# Side-chain changes in a minibinder against E2/UBC family protein E

Target, E2/UBC family protein E from Bacteroidota: MAKSDFIDQLQALGYAVQEPATGFVAISYEIPVGKFAGQNVTMSFQVGDSFPMEPPPGPHFNPHLLPVTGGGGSHPFGAIHNSPLGTTWQYWSRPFAGHWNQTDRTVRSYLAHIRNLFATIP

Starting binder, 64 residues: SYSAADYRQAIEDTEVFLRHIERFIRRNAGKGLSSSEKVKRSYKENLRQLEQRLAEQEALEAAA

Backbone model:
């Protein structure tokens, strides 16, 4: 099962995994770089049946880190939405499309993408 | 909080991805890959920030 493979890889990296809703997995996460470095959040991923062929579409965070933009706004951080996980969560629509297939398609590589998002917040 | 070892691992992971994207750009040389060049630049900036965090953490651990 794609979700259980994702969970196994998170656990191998040392994370305690929570499941806040059907199809979602979550971890406690300390932000390592960028202007939010040192902050602790809960980070969640919607893991579909296509993993590892496709990465998750983007991370969800609790609490909110940036203003919700409703899918508009200019890059780099224009695509921040309300999350189906609840009102204290926000969804960053930041697909790892275009380069996922150049990685080993692992959770470790996906987390490198997440660090890169944080490193580039203006 | 992250240890120096945690930052070294993150740096290694970032360098692996940089090698992949650099290889992709070389294979496609001359194709005007502006999005791939932008991704490469972003990962280089990420790497610079990780190296700064590592140096700070190494100093803290040495003082302890």
């Amino acid at each position: 099962m794609a979700k259980s493979d994702f969970i196994d890889q998170l656990q191998a990296l040392g994370y305690a995994v929570q499941e806040p809703a059907t199809g979602f997995v979550a971890i406690s996460y300390e932000i390592p770089v960028g202007k939010f470095a040192g902050q602790n959040v809960t980070m969640s991923f919607q893991v579909g049946d296509s993993f590892p062929m496709e990465p998750p579409p983007g991370p969800h965070f609790n609490p909110h880190l940036l203003p919700v933009t409703g899918g508009g706004g200019s890059h780099p951080f224009g695509a921040i939405h309300n999350s189906p996980l609840g009102t204290t969560w926000q969804y960053w629509s930041r697909p790892f499309a275009g380069h996922w297939n150049q990685t080993d398609r692992t959770v470790r590589s996906y987390l490198a993408h997440i660090r890169n998002l944080f490193a580039t917040i203006p | 909080s992250y240890s120096a070892a945690d930052y070294r691992q993150a740096i290694e992971d970032t360098e692996v991805f940089l090698r992949h994207i650099e290889r992709f750009i070389r294979r496609n040389a001359g194709k005007g890959l502006s999005s791939s060049e932008k991704v490469k630049r972003s990962y280089k900036e990420n790497l610079r920030q990780l190296e700064q965090r590592l140096a700070e953490q190494e100093a803290l651990e040495a003082a302890a």

The target's site includes a helical stretch from Arg108 to Thr120, a patch around Phe96 and His99, and a strand and loop from Tyr29 to Gly34. The binder covers it with two helices and an N-terminal loop. All structures and binding outcomes here are computed predictions, with no measurements behind them.

Each design makes one change to the running best, initially the starting binder, and is compared with it. Changed residues belong to the binder, and their contact partners to the target.

1. Problem: Ser42, in the second helix, hydrogen-bonds to the target's Asn116. What follows from changing serine 42 to threonine? Solution: Predicted binding is essentially unchanged, so serine stays. Threonine keeps the bond and adds contact with Thr120, to no evident benefit.

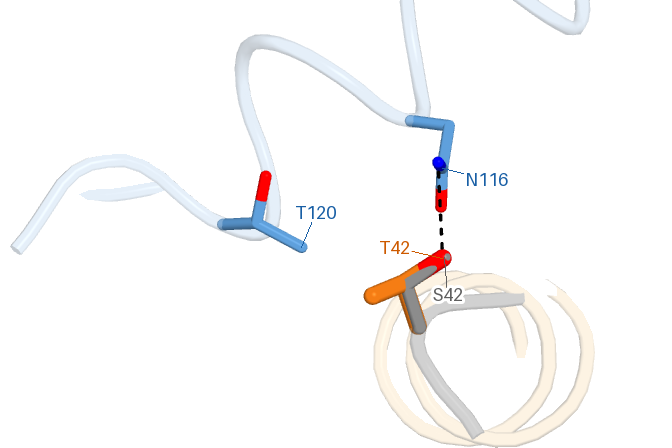
Serine 42 (gray) to threonine (orange), with target Asn116 and Thr120 in blue. Here and below, any dashes link polar atoms that lie close in one sampled model; the text follows the consensus of the predictions, so the two can differ.

2. Problem: Thr14, in the first helix, only grazes Arg115. How does threonine 14 to tyrosine fare? Solution: It is predicted to bind far worse. No reliable bound arrangement emerges; perhaps the ring is too large for this spot.

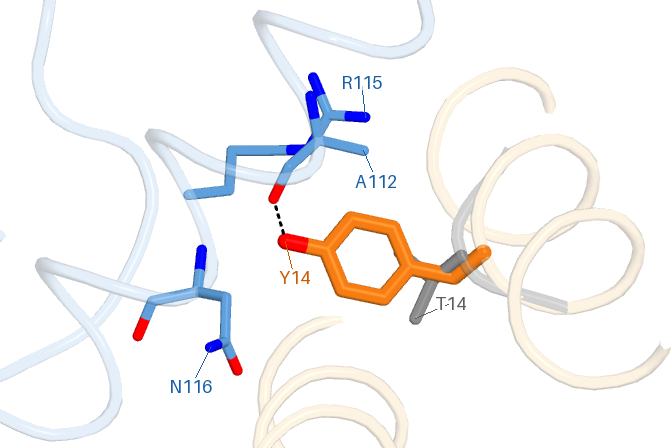
Threonine 14 to tyrosine, near target Ala112, Arg115 and Asn116.

3. Problem: Tyr43, in the second helix, rests against Ala112 and Asn116. It hydrogen-bonds to the backbone of His113 and, through its own backbone, to Asn116. What about tyrosine 43 to asparagine? Solution: The change is computed to be highly unfavorable. The binder cannot be placed with confidence, which suggests that this position needs a large ring.

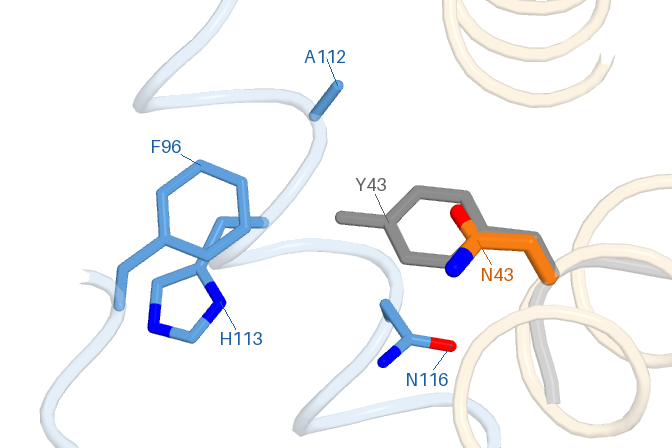
Tyrosine 43 to asparagine, among target Phe96, Ala112, His113 and Asn116.

4. Problem: Asp13, in the first helix, lies against Arg108 and forms salt bridges with it and Arg115. What does aspartate 13 to glycine do? Solution: It is predicted to impair binding severely. Glycine merely brushes Arg108, Ala112 and Arg115, and the binder's Gln49 loses its packing against Ala119. The missing salt bridges probably account for much of the cost.

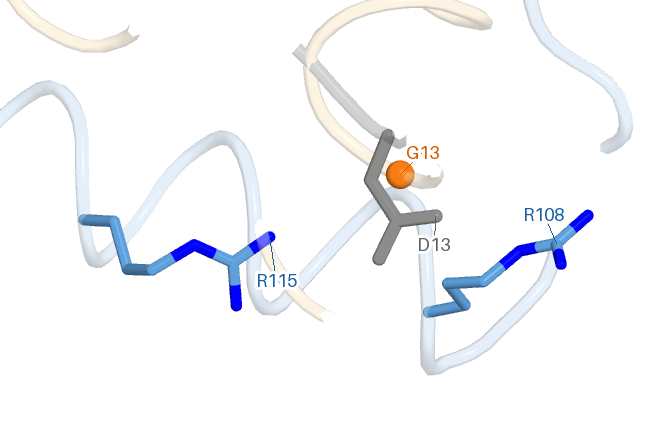
Aspartate 13 to glycine, with target Arg108 and Arg115.

5. Problem: Gln49, in the second helix, contacts Val33 and Ala119 and hydrogen-bonds to the backbones of Gly34 and Ala119. How does glutamine 49 to isoleucine compare? Solution: This design is predicted to bind worse. The packing survives, and the binder's Gln9 settles against Arg108, but a hydrocarbon side chain cannot supply the amide's hydrogen bonds, the likely cause of the decline.

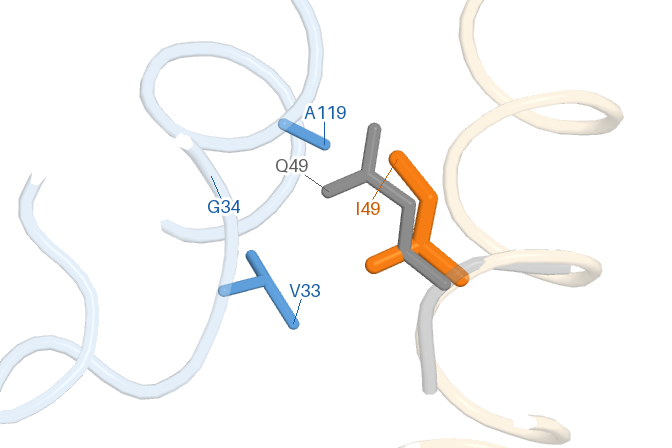
Glutamine 49 to isoleucine, beside target Val33, Gly34 and Ala119.

6. Problem: Asp13 pairs with Arg108 and Arg115. What comes of aspartate 13 to glutamine? Solution: Much worse binding is predicted. Glutamine still lies against Arg108 and hydrogen-bonds to Arg115, so a neutral polar group seems a poor substitute for negative charge.

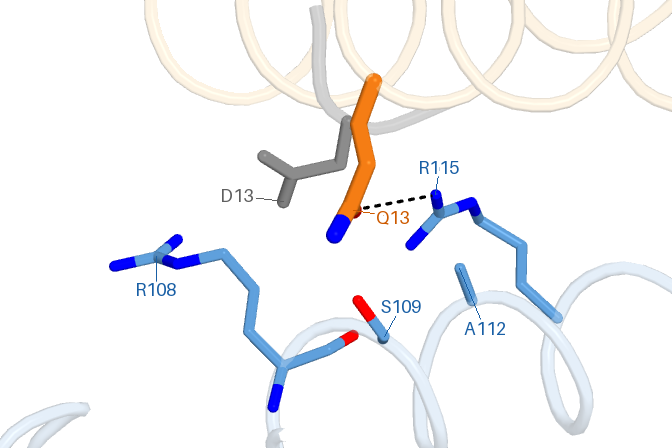
Aspartate 13 to glutamine, near target Arg108, Ala112 and Arg115.

7. Problem: Tyr2, in the N-terminal loop, leans on Glu30 and Pro32 and hydrogen-bonds to the backbone of Glu30. What is the effect of tyrosine 2 to methionine? Solution: It is predicted to impair binding greatly. The binder's placement becomes uncertain; a flexible chain may not reproduce the ring's fit against proline.

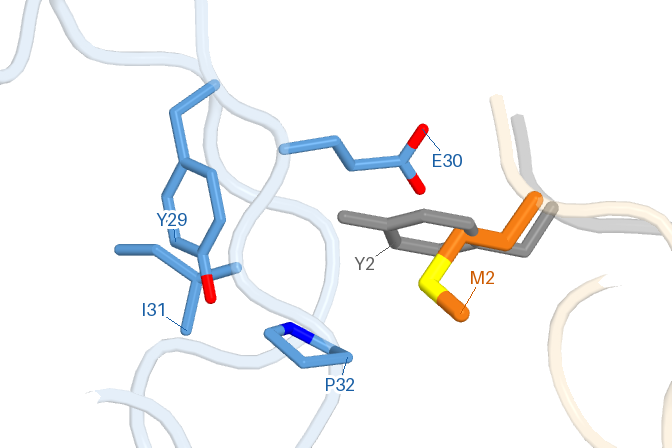
Tyrosine 2 to methionine, alongside target Tyr29 through Pro32.

8. Problem: With Tyr2 still against Glu30 and Pro32, what happens on changing tyrosine 2 to glutamine? Solution: The change is computed to be unfavorable. Glutamine hydrogen-bonds with Glu30 but gives up the packing against both residues, which polar contacts apparently cannot replace.

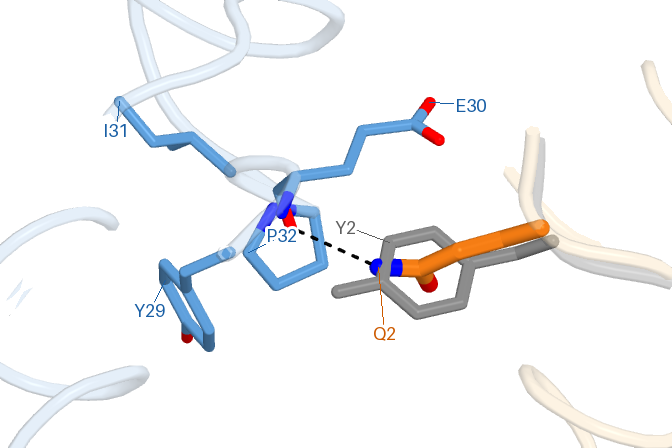
Tyrosine 2 to glutamine, with target Glu30 and Pro32.

9. Problem: Gln9, in the first helix, lightly touches Arg108. How does glutamine 9 to tyrosine turn out? Solution: The design is predicted to bind far worse. There is no dependable model of the complex, so crowding by the ring is only a guess.

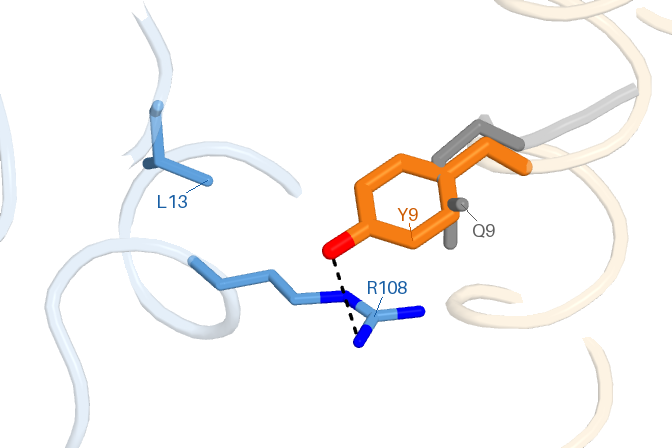
Glutamine 9 to tyrosine, near target Leu13 and Arg108.

10. Problem: Glu45, in the second helix, just reaches Ala119. What does glutamate 45 to lysine bring? Solution: It is predicted to improve binding, and Lys45 joins the running best. Lysine also only skims Ala119, so contacts do not explain the gain. The reversed charge may act at longer range or within the binder.

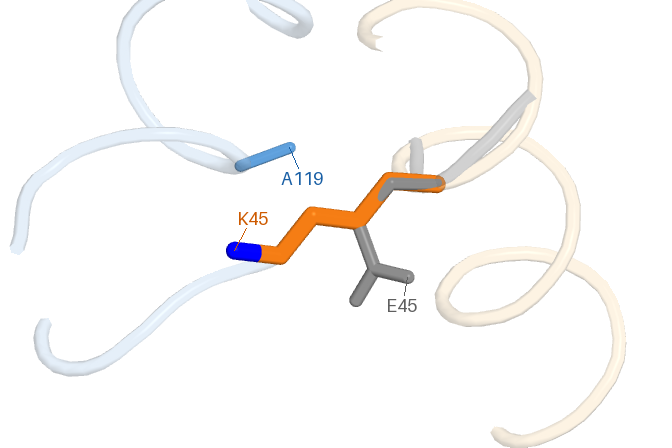
Glutamate 45 to lysine, beside target Ala119.

11. Problem: Tyr2 covers Glu30 and Pro32 and bonds to the Glu30 backbone. What about tyrosine 2 to tryptophan? Solution: Worse binding is predicted. Tryptophan contacts both residues and hydrogen-bonds with Glu30, leaving the loss unexplained. Tyrosine's particular shape may matter.

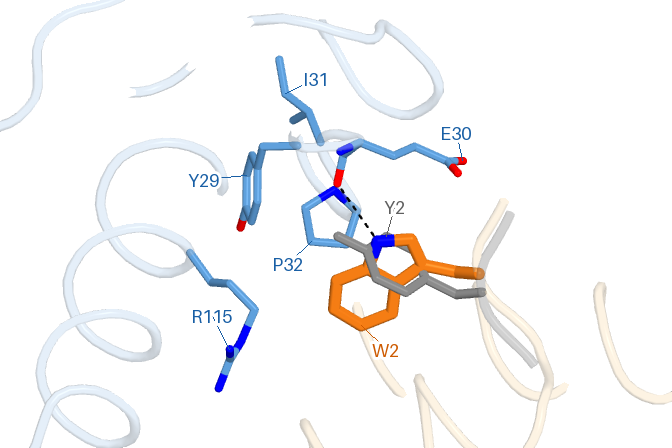
Tyrosine 2 to tryptophan, with target Glu30, Pro32 and Arg115.

12. Problem: Leu50, in the second helix, sits against Val33. How does leucine 50 to methionine fare? Solution: It is computed to be unfavorable. Methionine still meets Val33, and the binder's Tyr7 gains packing and a hydrogen bond with Pro32. These contacts reveal no cause, though methionine's flexibility could carry a cost.

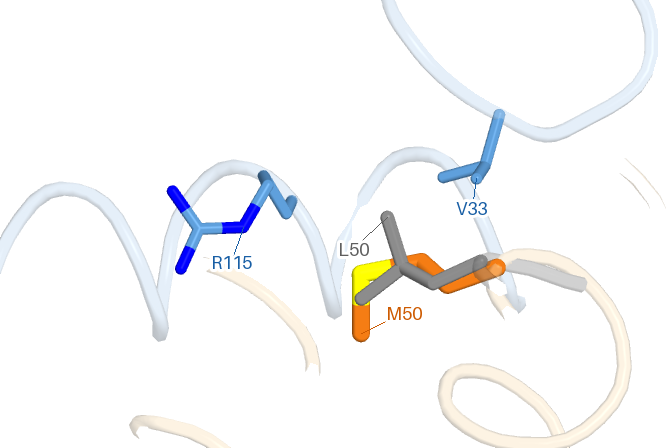
Leucine 50 to methionine, near target Val33 and Arg115.

13. Problem: In the running best, Tyr43 rests on Asn116 and bonds to it through its own backbone. What follows from tyrosine 43 to tryptophan? Solution: This design is predicted to bind far better and becomes the running best. Trp43 contacts Phe96, Ala112, His113 and Asn116, while the binder's Tyr7 gains a hydrogen bond to the Pro32 backbone. The broader ring probably fills the space between the target's helix and Phe96 more completely.

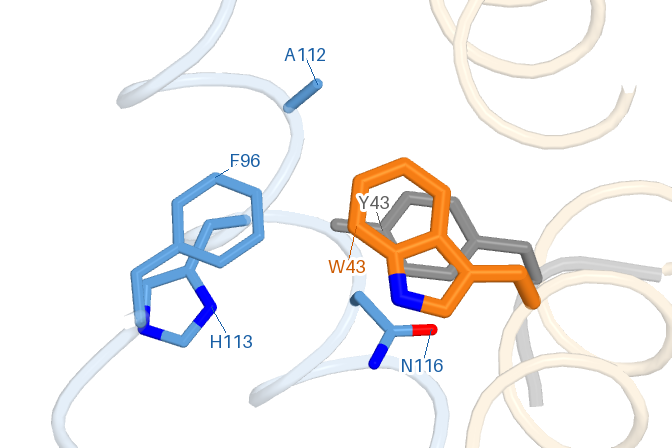
Tyrosine 43 to tryptophan, among target Phe96, Ala112, His113 and Asn116.

14. Problem: Gln9 now lies against Arg108. What does glutamine 9 to glutamate do? Solution: Predicted binding stays about level, and glutamine is retained. Glutamate keeps the contact and adds a salt bridge to Arg108, perhaps of little value because the binder's Asp13 already pairs with that arginine.

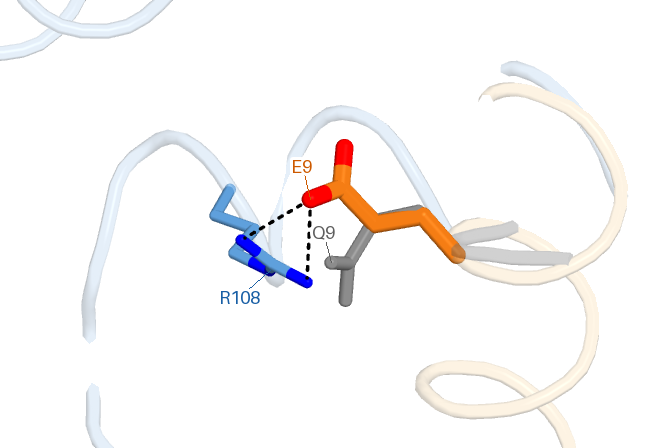
Glutamine 9 to glutamate, beside target Arg108.

15. Problem: Asp13 still bridges Arg108 and Arg115. How does aspartate 13 to glutamine fare in a binder carrying Lys45 and Trp43? Solution: It is again predicted to impair binding severely, this time without a trustworthy placement. Gains elsewhere apparently cannot cover for the lost charge.

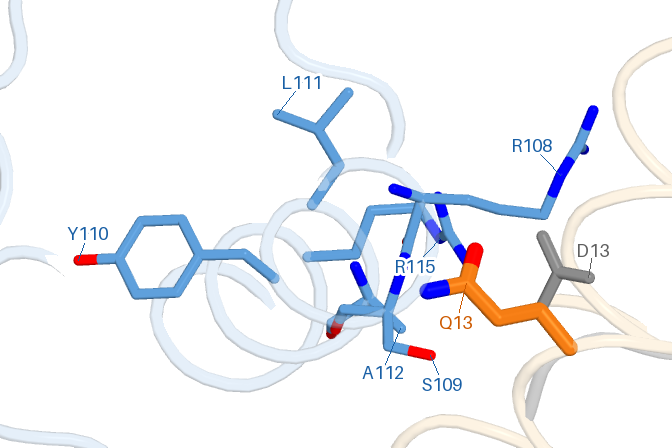
Aspartate 13 to glutamine, overlaid on the earlier design's pose, with target Arg108 and Arg115.

16. Problem: Asn46, in the second helix, contacts Asn116 and Ala119. What comes of asparagine 46 to threonine? Solution: The change is computed to be favorable and enters the running best. Threonine keeps both contacts, reaches Arg115 and hydrogen-bonds to Asn116. Its methyl and hydroxyl groups plausibly suit this partly polar surface.

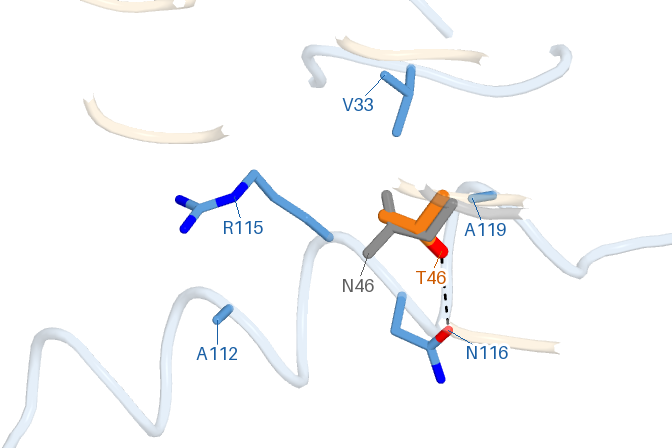
Asparagine 46 to threonine, near target Arg115, Asn116 and Ala119.

17. Problem: Ser42 hydrogen-bonds to Asn116. What is the effect of serine 42 to phenylalanine? Solution: The change is computed to be roughly neutral, so serine remains. The ring trades the bond for packing against Thr120; the two may offset each other, or neither may matter much.

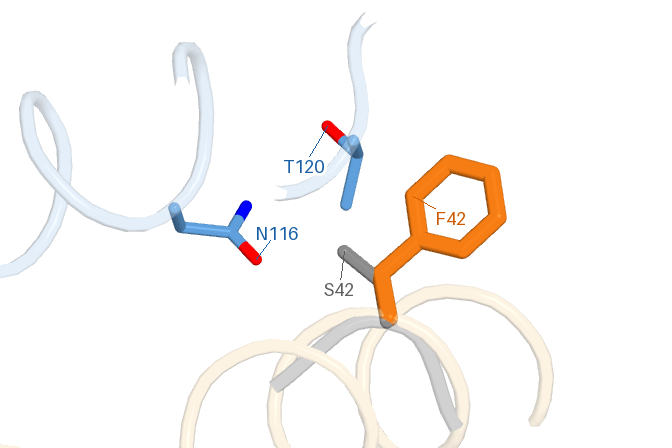
Serine 42 to phenylalanine, with target Asn116 and Thr120.

18. Problem: Asp13 holds its salt bridges to Arg108 and Arg115. How does aspartate 13 to tyrosine compare? Solution: It is predicted to bind far worse, and aspartate stays. No convincing complex emerges. As with glycine and glutamine, lost charge is the likely cause, possibly compounded here by bulk.

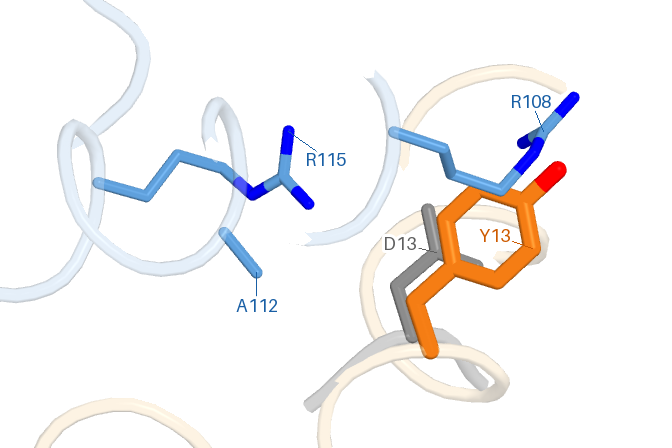
Aspartate 13 to tyrosine, overlaid on the earlier design's pose, with target Arg108, Ala112 and Arg115.

The best design overall carries Lys45, Trp43 and Thr46. Its interface is modelled with confidence, and it is predicted to bind far better than the starting binder.

Final sequence: SYSAADYRQAIEDTEVFLRHIERFIRRNAGKGLSSSEKVKRSWKKTLRQLEQRLAEQEALEAAA

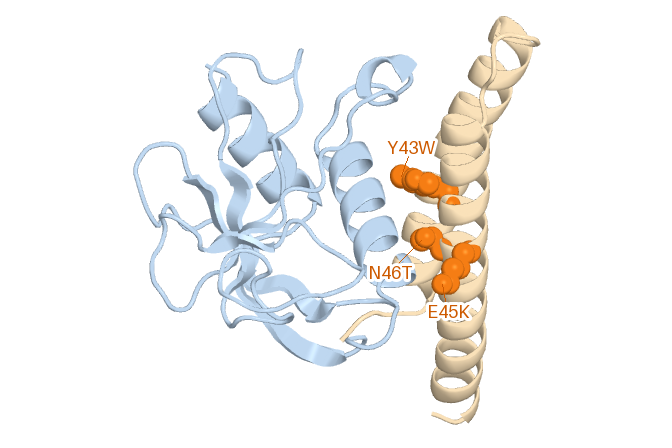
The final complex, with the target pale blue, the binder pale orange and the changed side chains as orange spheres.

What does this target want from a binder? Along the target's helix, the predictions favor aspartate at binder position 13 to pair with Arg108 and Arg115, tryptophan at 43 to span Phe96 through to Asn116, and threonine at 46 for both packing and hydrogen bonding. Toward the target's strand and loop, they favor tyrosine at 2, a hydrogen-bonding glutamine at 49 and leucine at 50. Lysine is preferred to glutamate at 45, for reasons that remain unclear.

The predictions argue against removing the charge at 13, shrinking the side chain at 43 or placing tyrosine at 9 or 14. Position 42 tolerates both threonine and phenylalanine, and an extra salt bridge from 9 brings no clear gain. The binder's Phe17, Ile21 and Phe24 cover the target's His99, but their contribution is untested.